# Mutations in a nanobody designed against a thioredoxin-like protein

The target is a bacterial thioredoxin-like fold domain-containing protein: MLKQITLAASMVLAGAQMALAEMQLVMVEQPGCAYCAAWNDEIAPAYPNTAEGRFAPLVRADLHIGPPKGVEYARRVNFTPTFILIDNGAEVARIEGYPGEDFFWPIFAKLLQDHSGFEPVGN

The starting binder is a nanobody (VHH) of 115 residues: QLQLVESGGGLVQAGGSMRLSCAASRNVGGFVMGWHRQAPGKQRELVAKIYLTYTTYADSVKGRFTISRDNTKNTVYLQMNSLKVEDTAVYYCAAEFVEVPLEYWGQGTQVTVSS

The target site comprises helical residues A34, Y35, D102, F103, P106, I107 and K110, strand residue E96, and loop residues F79, T80, G97, Y98 and P99. The binder's CDR1 and CDR2 loops cover the largely hydrophobic patch around target F103, while CDR3 meets target Y35, F79 and the stretch from E96 to P99. Numbering is sequential along each chain and follows no antibody scheme. All structures and binding outcomes here are computed, not measured.

## 1. V100I/P101I

Relative to the starting design, V100I/P101I is predicted to bind far worse. In the original CDR3, P101 rests against target Y35 and V100 grazes it; the candidate has no reliable pose. Losing the rigid proline may loosen the loop, but the two mutations are not tested separately.

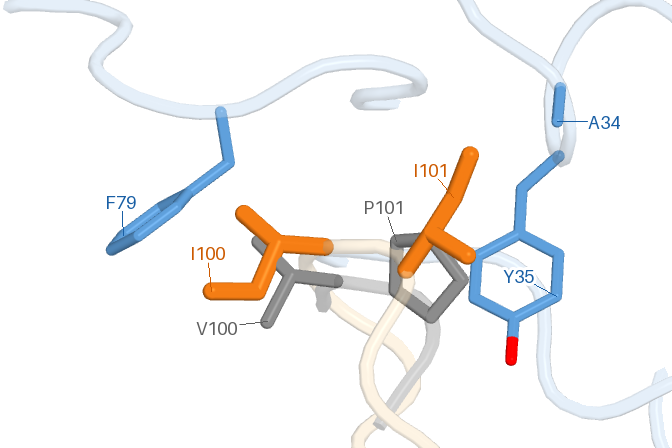
V100I/P101I near target A34, Y35 and F79, with old side chains in gray, new ones in orange and target residues in blue. Only one of the repeated predictions is pictured each time, with dashes for its possible hydrogen bonds; the discussion ignores those that don't recur across predictions.

## 2. V98Y/P101Y

V98Y/P101Y is computed to be strongly affinity-reducing. Binder V98 ordinarily forms a backbone-to-backbone hydrogen bond with target Y98 and lies against target P99. No dependable complex emerges, perhaps because two added rings crowd this close approach.

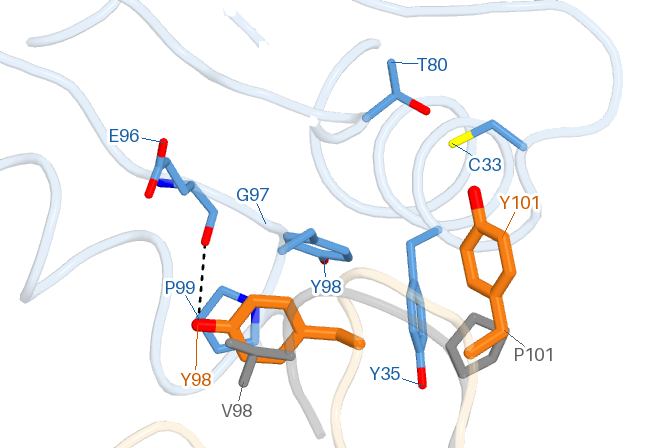
V98Y/P101Y beside target Y35, Y98 and P99.

## 3. T55K/P101Y

The binder bearing T55K/P101Y is expected to engage the target less tightly than the starting design. Position 55 still only brushes target F103, Y101 keeps the contact with target Y35, and binder E96 gains packing on that ring. These contacts do not explain the decline.

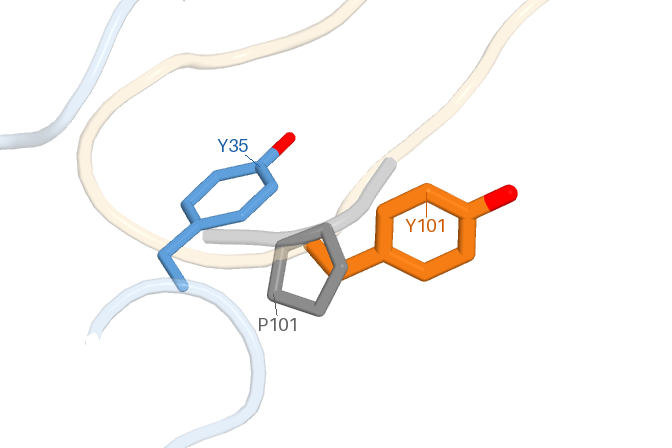
P101Y beside target Y35.

## 4. Y54W

Y54W is modelled to bind about as well as the starting design and is not carried forward. In CDR2, Y54 covers target F103, P106 and I107. Tryptophan keeps these contacts and reaches target K110, with no evident benefit from the extra reach.

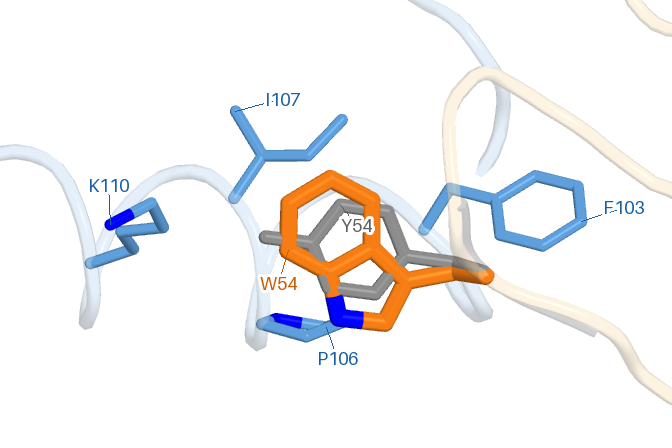
Y54W with target F103, P106, I107 and K110.

## 5. Y51V

The prediction for Y51V is a large loss of affinity. Y51 in CDR2 sits against target P99, F103 and I107, and with valine the binder cannot be placed reliably. Valine is hydrophobic but presumably too short to span this patch.

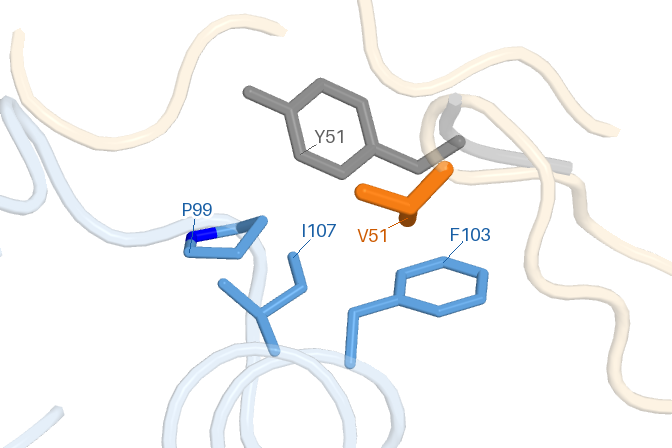
Y51V laid onto the earlier design's pose, with target P99, F103 and I107.

## 6. Y51R

With Y51R, the binder is modelled to engage far less tightly than the starting design. Its pose is again uncertain. Arginine supplies length, but its charge is likely a poor substitute for a ring among nonpolar side chains.

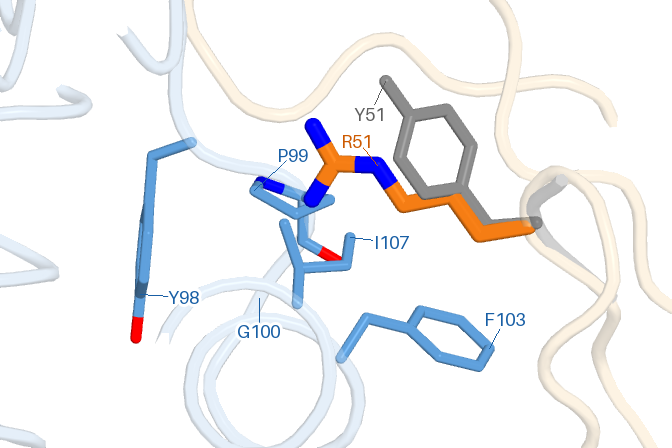
Y51R overlaid on the earlier pose, near target P99, F103 and I107.

## 7. K49F/Y51T

Relative to the starting design, K49F/Y51T is expected to bind far worse. The pair removes both the Y51 ring and the charge with which binder K49 forms a salt bridge to target D102. No credible pose remains, and either loss could be responsible.

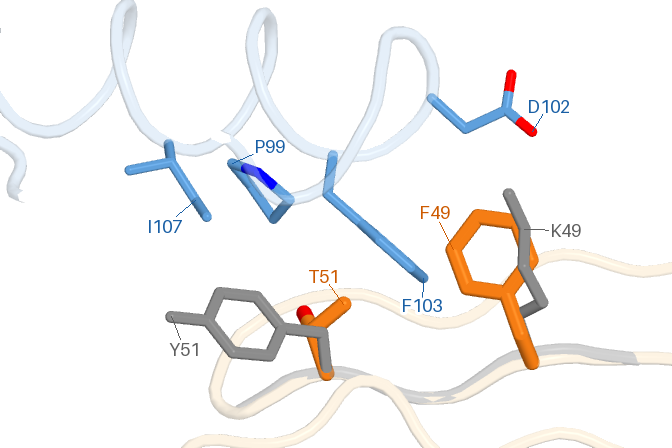
K49F/Y51T overlaid on the earlier pose, with target P99, D102, F103 and I107.

## 8. T53E/V100A

T53E/V100A is computed to be affinity-enhancing and becomes the best design so far. Whereas V100 only grazes target Y35, A100 hydrogen-bonds to it through the backbone, possibly because a smaller side chain lets CDR3 settle closer. In CDR2, T53 has no stable contact, while E53 lightly touches the oppositely charged target K110. Neither mutation can be credited alone.

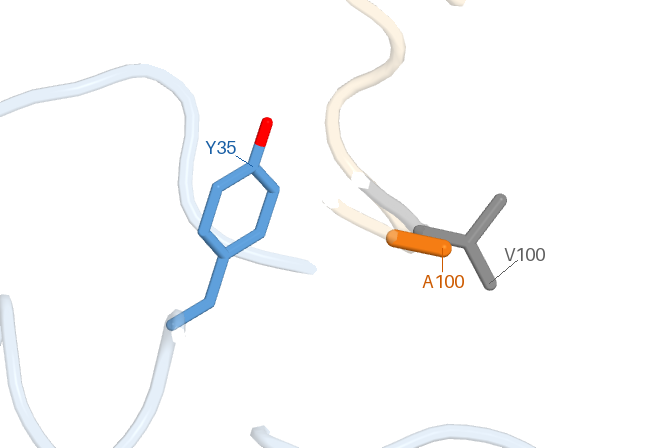
V100A beside target Y35.

## 9. T56K

The binder bearing T56K is predicted to engage more tightly than the best design so far, and the mutation is kept. Both residues lie against target D102 and F103, so no new contact explains the gain. Additional positive charge in CDR2 may complement the aspartate, although K56 shows no salt bridge.

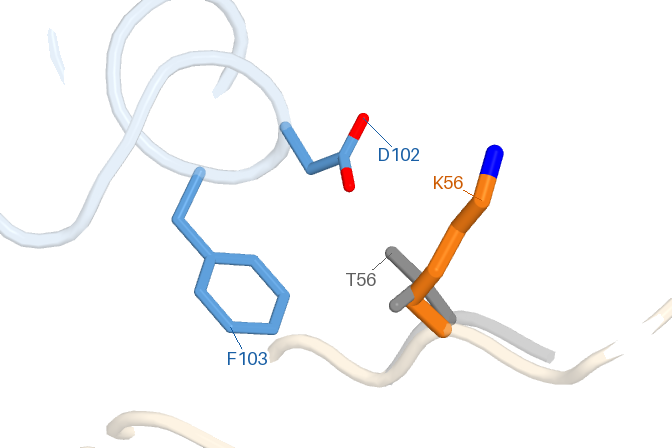
T56K with target D102 and F103.

## 10. Y54V

Relative to the best design so far, now T53E/T56K/V100A, Y54V is predicted to bind worse. Valine retains target F103 and P106 but loses I107, which binder L52 now contacts. Taken with Y54W, this suggests that a large aromatic side chain covers the helix better.

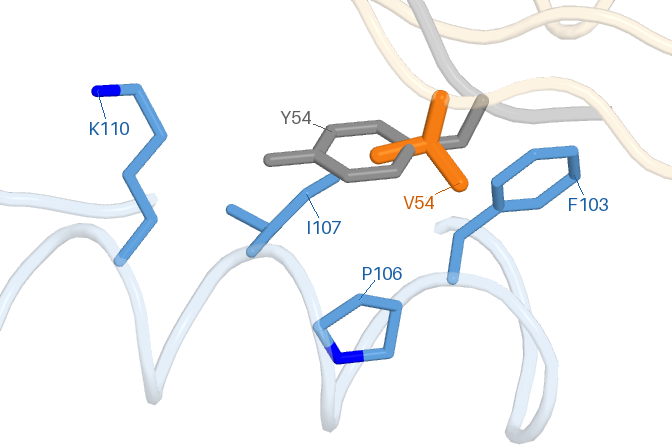
Y54V with target F103, P106, I107 and K110.

## 11. V32I/K49R

V32I/K49R is computed to reduce affinity sharply. In CDR1, I32 touches target P99 and F103 as valine does. R49 stays on target F103 but loses both the packing and the salt bridge with D102. Positive charge alone may therefore be insufficient at position 49, though the bulkier I32 could also contribute.

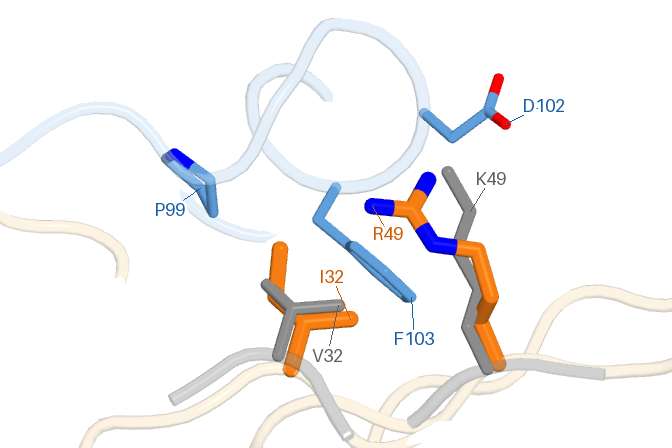
V32I/K49R with target P99, D102 and F103.

## 12. E99Y

The E99Y binder is expected to engage about as tightly as the best design so far and is not retained. In CDR3, E99 rests on target F79, close to the like charge of target E96. Tyrosine removes that pairing and contacts target F79, E96 and G97, while binder P101 gains target A34. The broader contact brings no clear advantage.

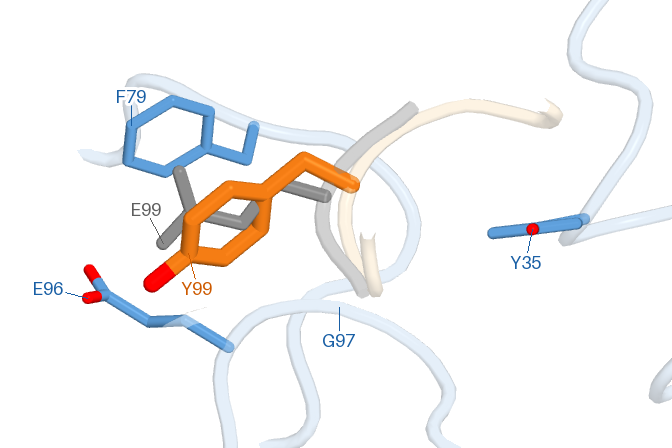
E99Y with target Y35, F79, E96 and G97.

## 13. K49W

K49W is predicted to bind far worse than the best design so far. Lysine lies against target F103 and pairs with D102, whereas the candidate has no trustworthy pose. Tryptophan cannot form the salt bridge and may also be too bulky.

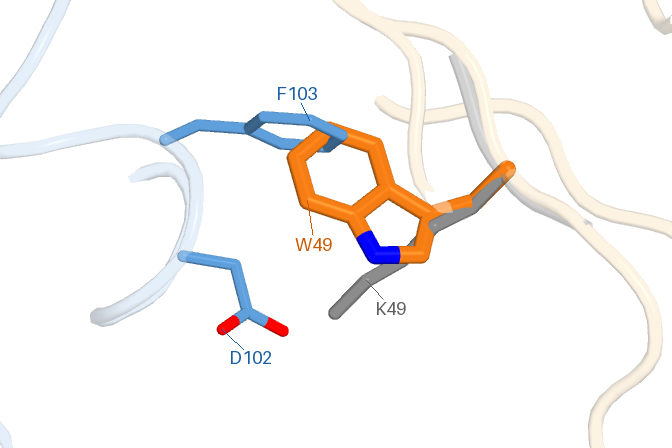
K49W overlaid on the earlier pose, with target D102 and F103.

## 14. E99K

E99K is modelled as affinity-enhancing and joins the best design so far. Lysine keeps the contact with target F79 and adds packing and a salt bridge with target E96. Since neutral tyrosine makes little difference here, the gain plausibly comes from creating an attraction, beyond simply removing a repulsion.

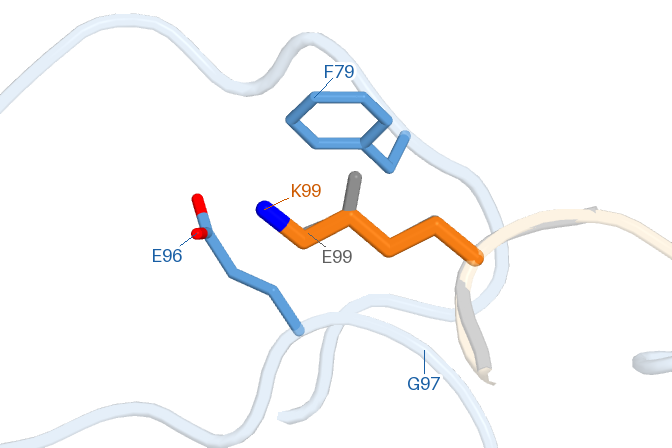
E99K with target F79, E96 and G97.

## 15. V98W

The binder bearing V98W is predicted to engage far less tightly than the best design so far. Tryptophan spreads over target Y35, E96, G97, Y98 and P99, but the backbone hydrogen bond to Y98 disappears. Binder E96 also loses its hydrogen bond to target Y35, and binder K56 and K99 lose packing on target F103 and E96, respectively. The large ring appears to displace interactions across the interface.

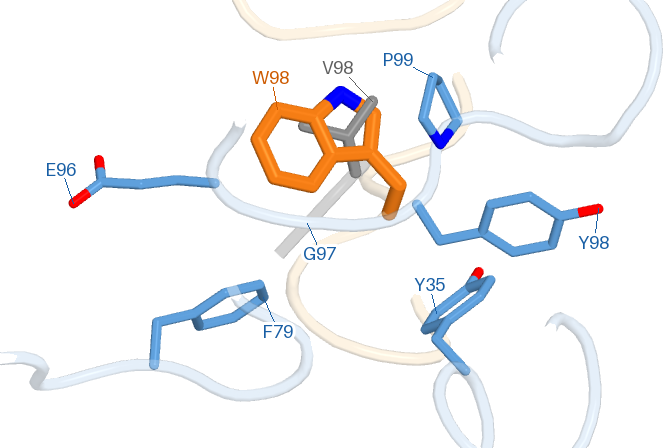
V98W among target Y35, E96, G97, Y98 and P99.

## 16. Y51S

Relative to the best design so far, Y51S is expected to bind far worse. No reliable complex is obtained. A small polar serine presumably leaves bare much of the surface that tyrosine covers on target P99, F103 and I107.

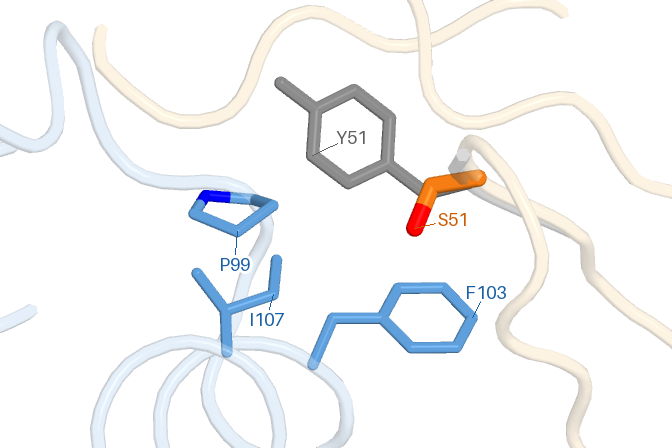
Y51S overlaid on the earlier pose, with target P99, F103 and I107.

## 17. A100P

The computed effect of A100P is a large drop in affinity. The backbone hydrogen bond to target Y35 is lost, and P100 makes no lasting contact. Proline lacks an amide hydrogen and restricts the backbone, either of which could account for this.

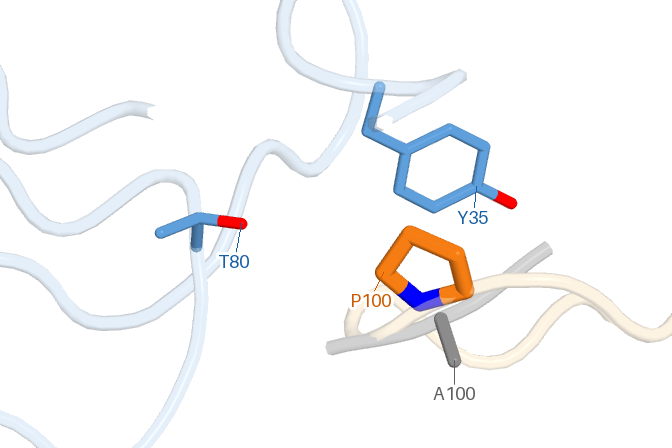
A100P near target Y35 and T80.

## 18. L102T

With L102T, the binder is expected to engage about as tightly as the best design so far, and the mutation is not adopted. Both side chains only skim target Y35, consistent with a peripheral role for this CDR3 position.

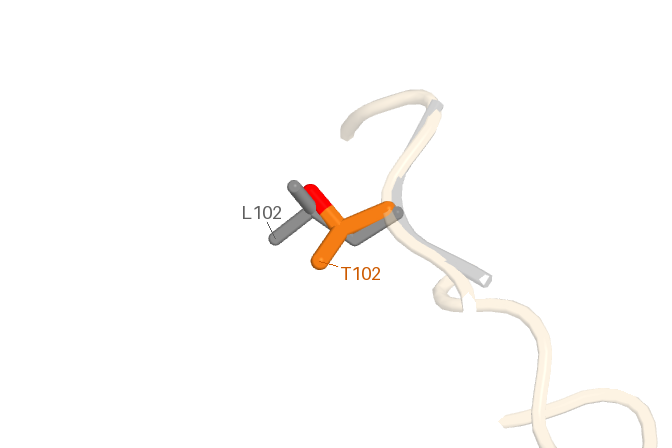
L102T, with no target residue close enough to be drawn.

## 19. Y51N

Y51N is predicted to bind worse than the best design so far. Asparagine keeps contact with target F103 but gives up P99 and I107. As with the other replacements here, the likely cost is the loss of the broad tyrosine ring.

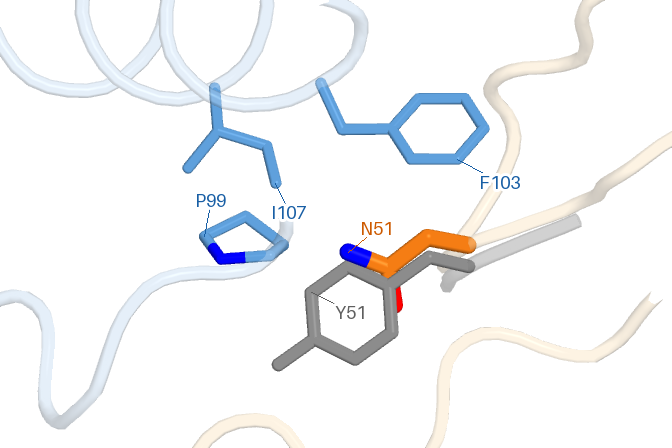
Y51N with target P99, F103 and I107.

## Final design and target preferences

The best design overall carries T53E/T56K/E99K/V100A. Its interface is modelled with confidence, and it is predicted to bind far better than the starting design.

Final sequence: QLQLVESGGGLVQAGGSMRLSCAASRNVGGFVMGWHRQAPGKQRELVAKIYLEYTKYADSVKGRFTISRDNTKNTVYLQMNSLKVEDTAVYYCAAEFVKAPLEYWGQGTQVTVSS

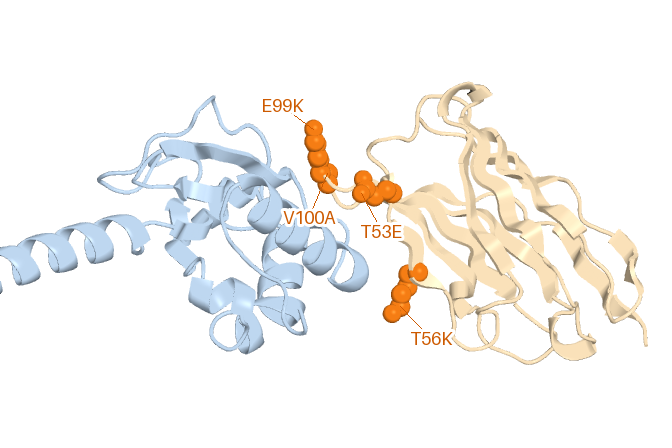
The final complex, with the target in pale blue, the binder in pale orange and side chains that differ from the start as orange spheres.

Over the hydrophobic patch of target P99, F103, P106 and I107, the predictions favor aromatic side chains in CDR2: tyrosine at 51 and tyrosine or tryptophan at 54, with binder V32 and L52 packing alongside. They also favor lysines facing the acidic residues, at binder 49 and 56 near target D102 and at binder 99 opposite target E96.

In CDR3, the favored arrangement relies on hydrogen bonds. Binder V98 pairs its backbone with target Y98, while binder E96 and the backbones of F97 and A100 bond to target Y35, against which P101 rests. Alanine at 100 is favored together with glutamate at 53, although their separate contributions are unknown.

The predictions argue against smaller or charged replacements for binder Y51, valine at 54, replacing K49, large rings at 98 and proline at 100. Every candidate that replaces P101 also fares worse, though always alongside another mutation. Overall, the predictions favor matched charges and intact hydrogen bonds over simply touching more of the target.